# Mutating a minibinder against UPF0235 protein ENI37_04780

Target, Chloroflexota UPF0235 protein ENI37_04780 (possibly one domain of it): MKGLRVTEAEDGCTFGVHVVPRSRRDTVVGLYGEALKVRLAAPPVEGKANRALRVFLAGRLGVTVGAVEIISGHASRHKIVHVTGVQTAQVHALLSDEHR

Starting 72-residue minibinder: DRYRRALDYFERSGSRELFQEWKDANARRVDELVRTDPEARRLQREYIRGYARGDTEAVRRTMRALLRALYR

Modelled complex:
Amino acid sequence: MKGLRVTEAEDGCTFGVHVVPRSRRDTVVGLYGEALKVRLAAPPVEGKANRALRVFLAGRLGVTVGAVEIISGHASRHKIVHVTGVQTAQVHALLSDEHR
Amino acid sequence: DRYRRALDYFERSGSRELFQEWKDANARRVDELVRTDPEARRLQREYIRGYARGDTEAVRRTMRALLRALYR
């Protein structure tokens, strides 16, 4: 069964994120391929959408914003994100929030 | 020039949060380098691989190399 692809390292997890900016609110909407699909209210202005994504994920995962790093795709909707201090199960749980 | 000053600033301050904020503000320049320079693409892949392994030293080394490549 295909789902969110999470690579677990010693210090955290790396996974793909597909961002849809200019949305009504920040929310997980499901999958885009093997990546997490996230809507952000922030405009697609360089820096604002990226910070909004980091803040959103940090809040949902219970970590600091500094623990969330965009490591690829800084100006792209298709990003790779690393989060320090989380396990694979915590990242997969982000998909459950879309059904609440 | 700008990337070199930023790298020096963040390494002296020790603040990863400030470095991440700087990268977010300069995202187009970073992504354009990766898109147009084969060496930068290779370094970006190694950077991502360093995170996947938890290899902090490889991450720092490739980050510095990417910033210097932008400066070249």

The target site comprised strand residues V68–S72, H82 and T84, helical residues N50, R51, R54 and V65–A67, and loop residues E10, D11, G47 and G73–S76. All structures and effects on binding were computed, and none was tested experimentally. Each trial mutated the incumbent, the best binder up to that point. The starting design could not be placed reliably on the target.

## Trial 1: R28N

R28N, in helix 2, was predicted to be harmless but brought no gain. The binding mode remained uncertain with either the long cation or the short amide, and the starting design was kept.

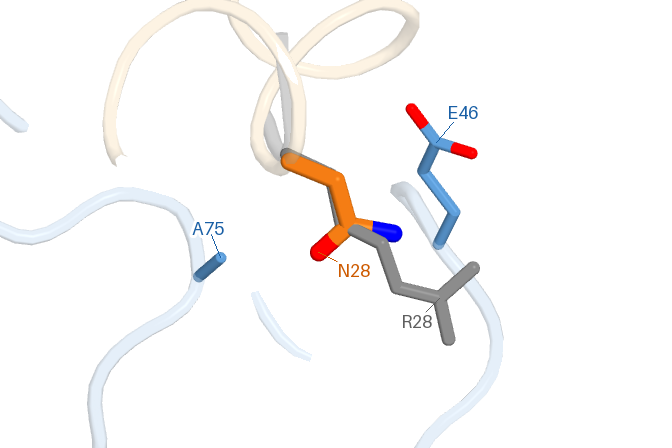
R28N near target E46 and A75, with the old side chain gray, the new one orange and target residues blue. These views use one predicted model apiece and draw its polar contacts as dashes; a bond that most other predictions lack is treated as absent in the text.

## Trial 2: Q20K

Q20K, in helix 2, was computed to be unfavorable and was dropped. It exchanged a neutral amide for a positive charge, but neither design docked reliably enough to explain the loss.

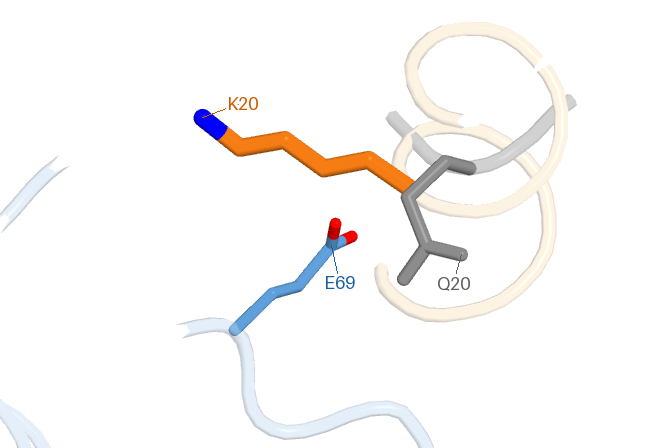
Q20K near target E69, with the old binder laid onto the new pose.

## Trial 3: K23I and D24E

The helix 2 pair K23I and D24E was predicted to be harmful and was discarded. One mutation removed a charge and the other lengthened an acidic side chain; the pose stayed unresolved.

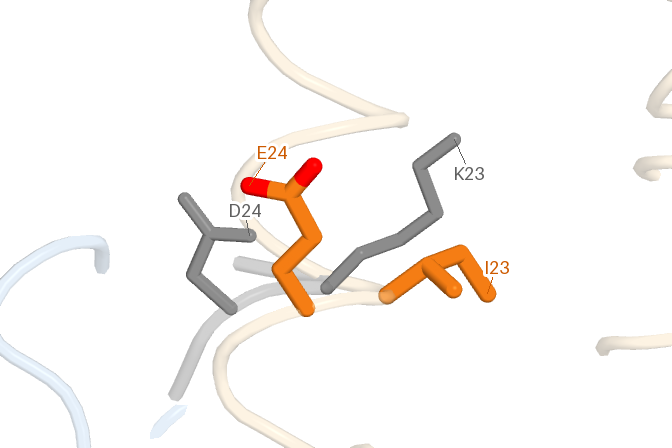
K23I and D24E, with the old binder laid onto the new pose.

## Trial 4: R16K and Q44M

Combining R16K in helix 2 with Q44M in helix 3 was computed to be unfavorable, so neither was kept. Both reduced hydrogen-bonding capacity, although no dependable contacts were available to test that explanation.

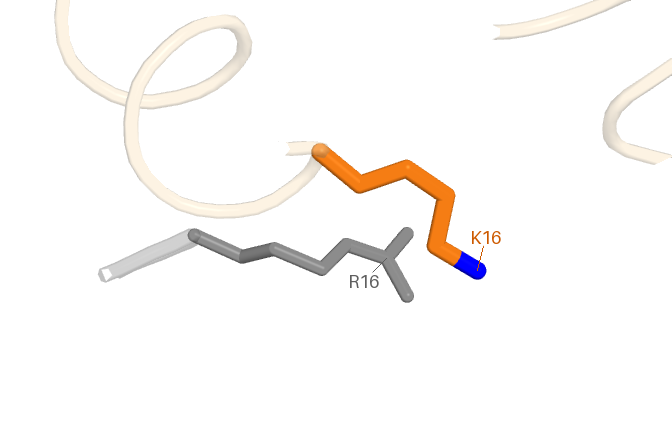
R16K, with the old binder laid onto the new pose.

## Trial 5: K23S and D31W

K23S and D31W, both in helix 2, were together predicted to be harmful and were rejected. Replacing charged residues with a small hydroxyl and a large aromatic ring left the placement uncertain.

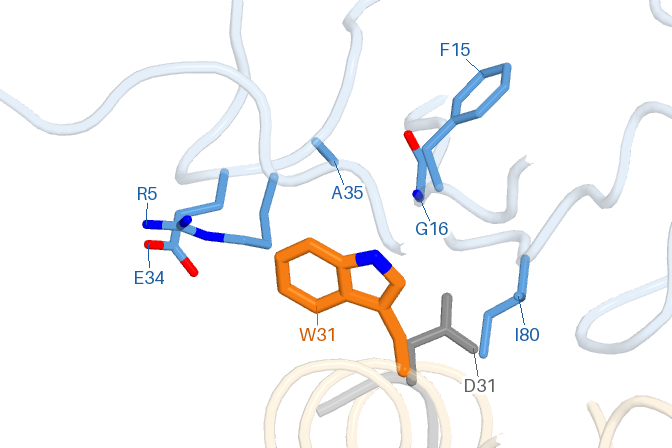
D31W near target R5, F15, E34 and I80, with the old binder laid onto the new pose.

## Trial 6: D31L and R53K

For D31L in helix 2 with R53K in helix 3, the computed effect was unfavorable. Neither the hydrophobic replacement nor the conservative one settled the binding mode, and the starting design remained the incumbent.

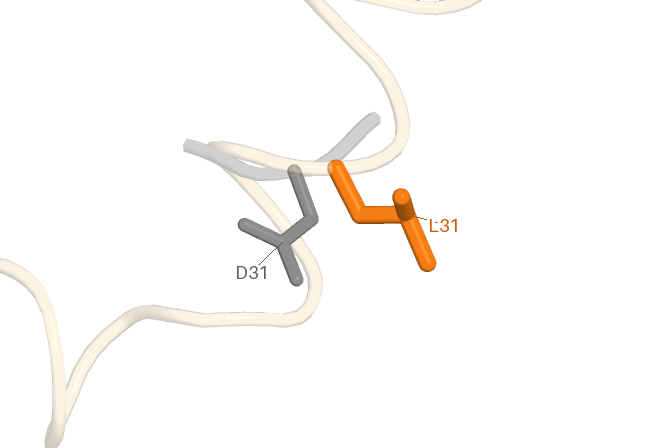
D31L, with the old binder laid onto the new pose.

## Trial 7: G14R

G14R, in the loop before helix 2, was predicted to be very helpful and became the incumbent. The binder now adopted a defined pose, yet R14 made no persistent contact with the target. The benefit may have been indirect, since replacing glycine restricts the backbone and could help orient the adjoining helix.

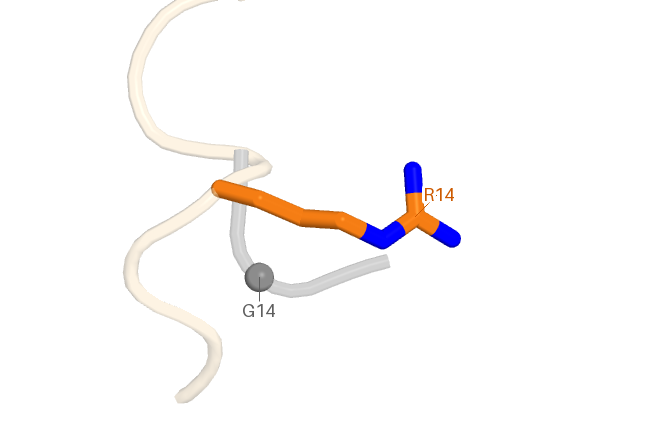
G14R, with no target residue close enough to be drawn.

## Trial 8: I48P and Y51A

The helix 3 mutations I48P and Y51A were computed to be strongly unfavorable and were dropped. I48 had rested against target I71, S72 and I80, while Y51 had hydrogen-bonded to target E69 and lain against E69, I71 and H82. The variant had no reliable placement. Proline tends to break helices and alanine removed the phenol ring, so either could have been responsible.

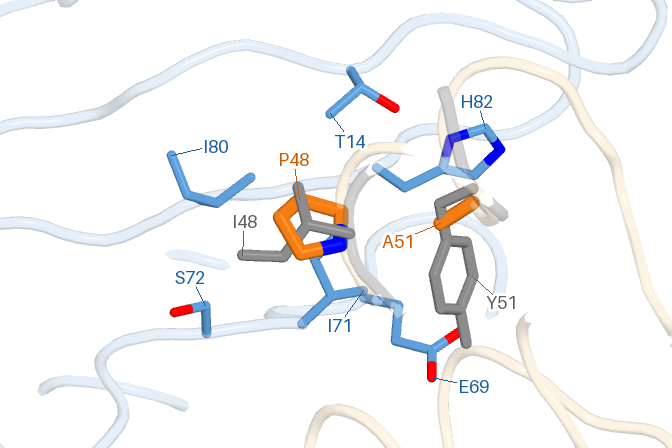
I48P and Y51A near target E69, I71, S72, I80 and H82, with the variant laid onto the earlier pose.

## Trial 9: D24I and R28I

D24I with R28I, in helix 2, was predicted to be very harmful and was rejected. D24 had sat against target G47 and hydrogen-bonded to N50, whereas R28 only grazed target E46 and A75. Docking became uncertain. Isoleucine's side chain cannot replace that hydrogen bond, a plausible cause, though the mutations were not separated.

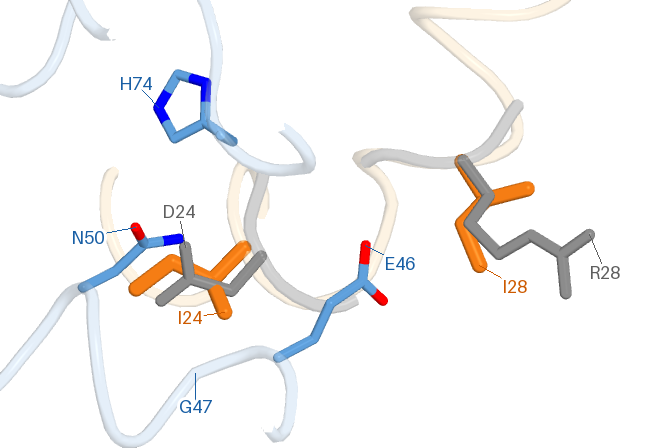
D24I and R28I near target E46, G47, N50 and H74.

## Trial 10: Q20R and A52V

Pairing Q20R in helix 2 with A52V in helix 3 was computed to be highly unfavorable, and the incumbent stood. Q20 had contacted target R54 and hydrogen-bonded to the I70 backbone; A52 had touched target T7. The defined pose was lost. Arginine may have been repelled by R54, or valine may have crowded a close approach.

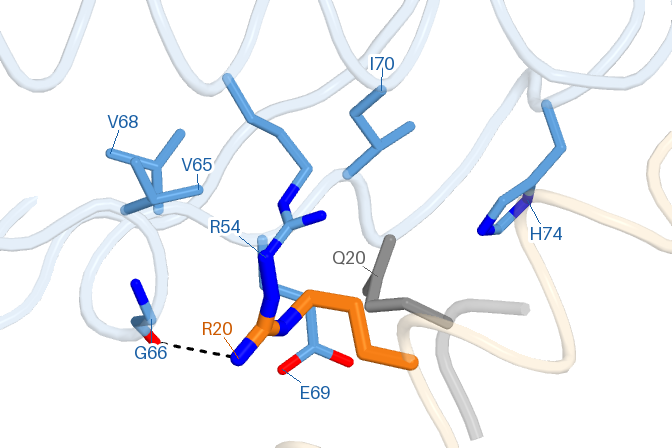
Q20R near target R54, G66, V68, E69 and I70.

## Trial 11: R41A and T62S

R41A in helix 3 and T62S in helix 4 were jointly predicted to be helpful and were carried forward. Neither position engaged the target consistently before or after, so contacts did not explain the gain.

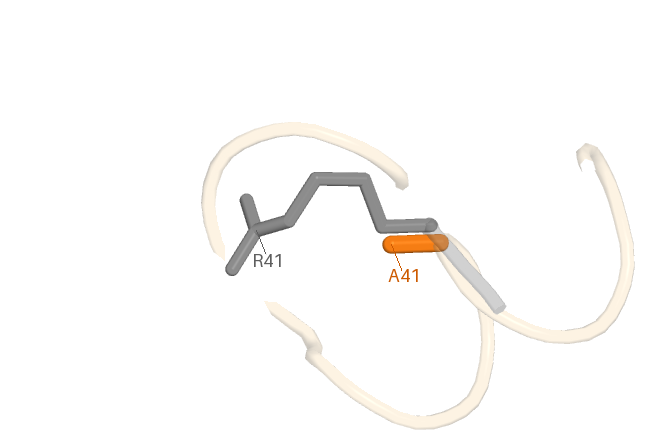
R41A, with no target residue close enough to be drawn.

## Trial 12: V34L and L70F

V34L in helix 2 with L70F in helix 4 was computed to be favorable, giving a new incumbent. Neither original residue had held a target contact. L34 now brushed target I71 and H74, while F70 remained outside the interface.

The pose shifted. Binder R16 gained contact with target G66, including a backbone hydrogen bond, and binder E17 traded its salt bridge to target R54 for contact with V65. Binder Y47 and I48 lost their contacts with target I71 and S72, respectively. The larger hydrophobic side chains may have adjusted the helical bundle, but neither could be credited alone.

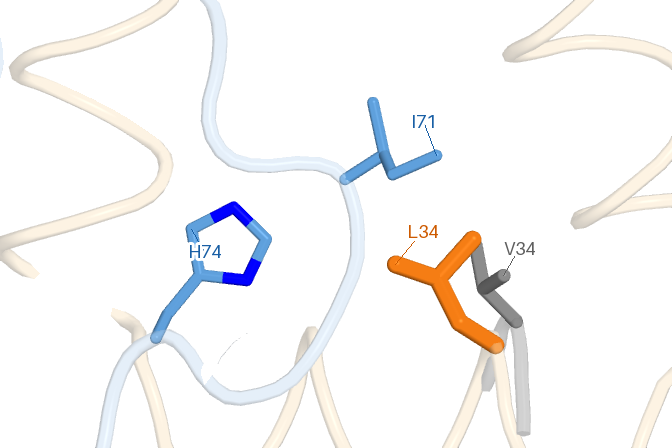
V34L near target I71 and H74, with the old binder laid onto the new pose.

## Trial 13: R28A

The helix 2 mutation R28A was predicted to be harmful and was not retained. Both side chains made only glancing contact with target A75. Elsewhere, binder Q20 gained a hydrogen bond to the target I70 backbone and binder R45 reached target E10. These contacts did not account for the loss.

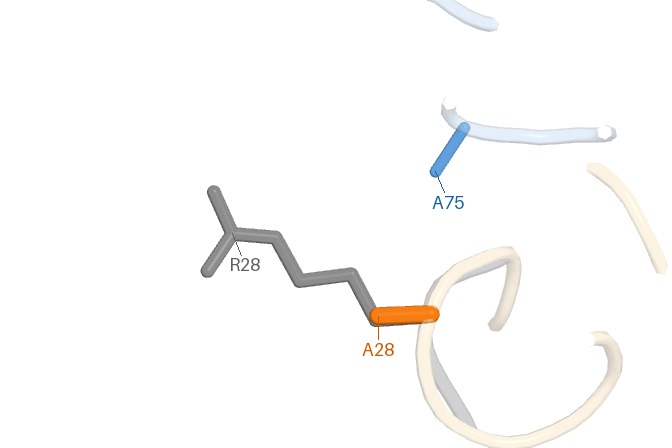
R28A near target A75.

## Trial 14: K23V and A27M

K23V and A27M, in helix 2, were computed to be strongly unfavorable and were discarded. K23 had formed a salt bridge with target E69 and leaned on H74, while A27 had fitted against target H74 and A75. The variant could not be positioned with confidence. Valine removed the complementary charge, and methionine may have been too large to sit against the loop.

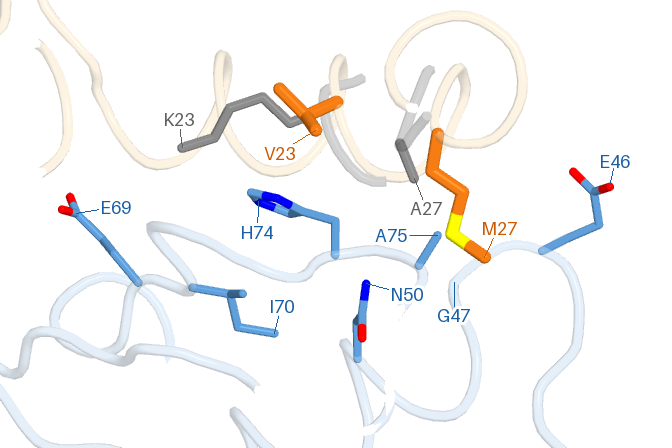
K23V and A27M near target E69, H74 and A75.

## Trial 15: A65L and A69L

Together, A65L and A69L in helix 4 were predicted to be helpful, and the variant became the incumbent. Neither the alanines nor the leucines maintained target contacts. Better packing within the binder was a possible but unverified explanation.

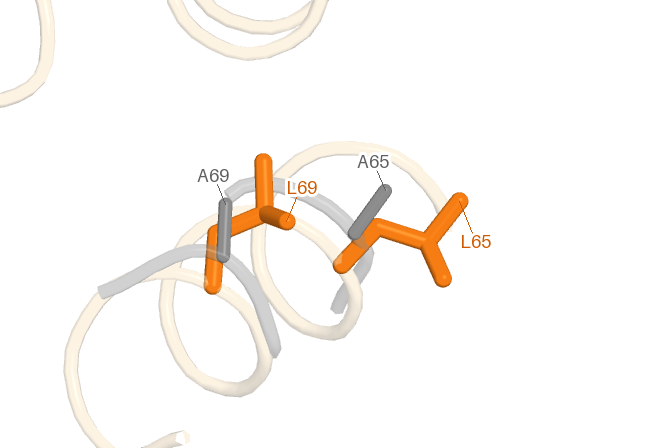
A65L and A69L, with no target residue close enough to be drawn.

## Trial 16: Q20N

Q20N, in helix 2, was computed to be highly unfavorable and was rejected. Q20 had lain against target R54 and E69 and hydrogen-bonded to the backbone of G66 and V68. Of these contacts, N20 kept only R54, and a new contact between binder I48 and target I71 did not compensate. Asparagine carries the same amide on a chain one methylene shorter, suggesting that reach mattered as well as chemistry.

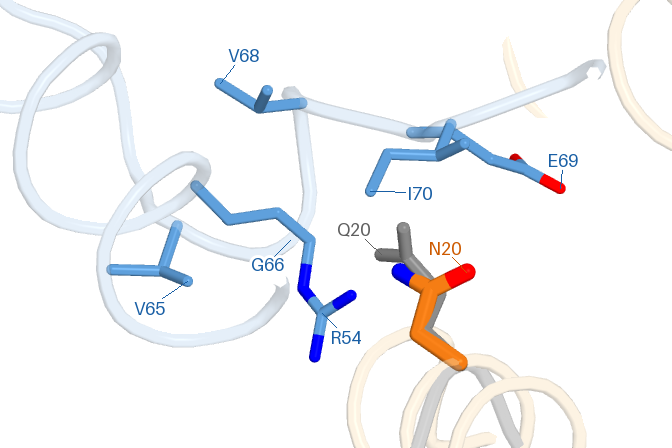
Q20N near target R54, G66, V68 and E69.

## Trial 17: Q44S and A52L

For Q44S and A52L in helix 3, the predicted effect was very harmful, and both were dropped. Q44 had contacted target I71 and hydrogen-bonded to its backbone, and A52 had sat against target D11. No dependable pose remained. Serine may have been too short to reach the strand, or leucine too bulky beside the acidic loop.

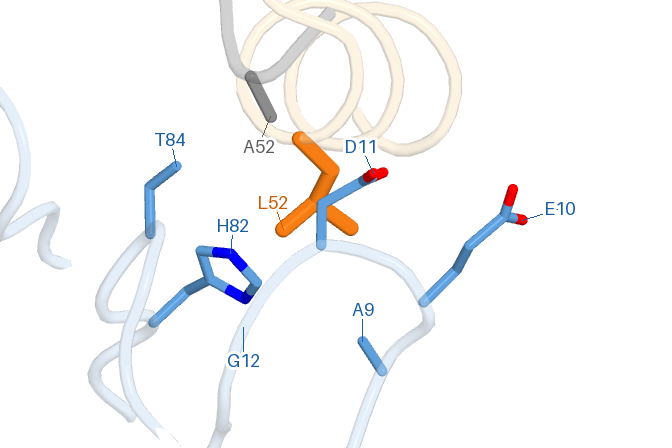
A52L near target E10, D11, H82 and T84, with the variant laid onto the earlier pose.

## Trial 18: Q20N and Q44K

Q20N in helix 2 with Q44K in helix 3 was computed to be strongly unfavorable, leaving the incumbent unchanged. N20 again retained only target R54. K44 lost glutamine's backbone hydrogen bond to target I71 and merely skimmed I71 and H74. Binder R16 also lost its hydrogen bond to target T84, and binder Y47 its contact with target E69. Because Q20N alone had produced a large predicted loss, the contribution of Q44K was unclear.

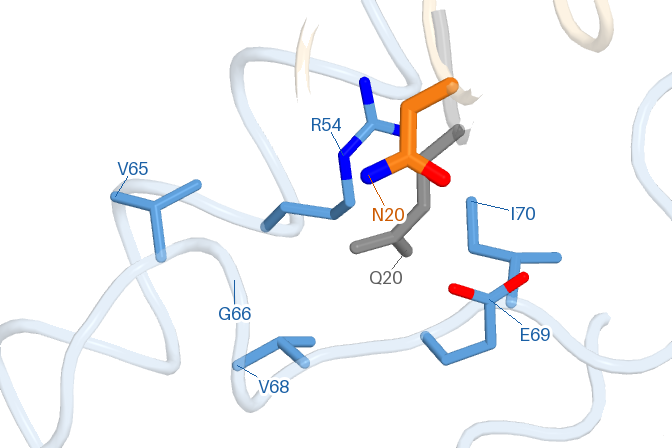
Q20N near target R54, G66, V68 and E69.

## Final design and target preferences

The best design came from trial 15 and carried G14R, V34L, R41A, T62S, A65L, A69L and L70F. It was computed to be far more favorable than the start, with a confidently modeled interface.

Final sequence: DRYRRALDYFERSRSRELFQEWKDANARRVDELLRTDPEAARLQREYIRGYARGDTEAVRRSMRLLLRLFYR

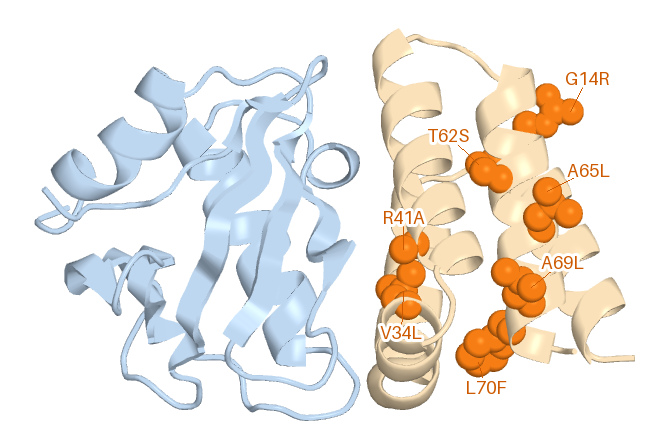
The final complex, with the target pale blue, the binder pale orange and side chains that differ from the start as orange spheres.

The predictions favored keeping the contact faces of helices 2 and 3, as every retained mutation lay outside or at the margin of the interface. Polar side chains engaged the target backbone: binder Q20 bonded to G66 and V68, Q44 to I71, and D31 to the G73–A75 loop. Glutamine at position 20 had the clearest support, since both asparagine and lysine were unfavorable as single mutations.

Charges were complementary in the final model. Binder R16 and K23 paired with target E69, R49 with E10, and R53 with D11. Binder E21 paired with target R51, and D24 with R54 while also hydrogen-bonding to N50. Binder Y47 and I48 supplied aromatic and aliphatic packing against target E69, with I48 also reaching H82. Small alanines at binder positions 27 and 52 fitted against the target's H74–A75 and D11 loops.

The predictions argued against shortening the glutamines, making K23, D24 or D31 hydrophobic, enlarging those alanines, or placing proline in helix 3. Apart from position 20, these cautions rested on paired mutations and remained inferences.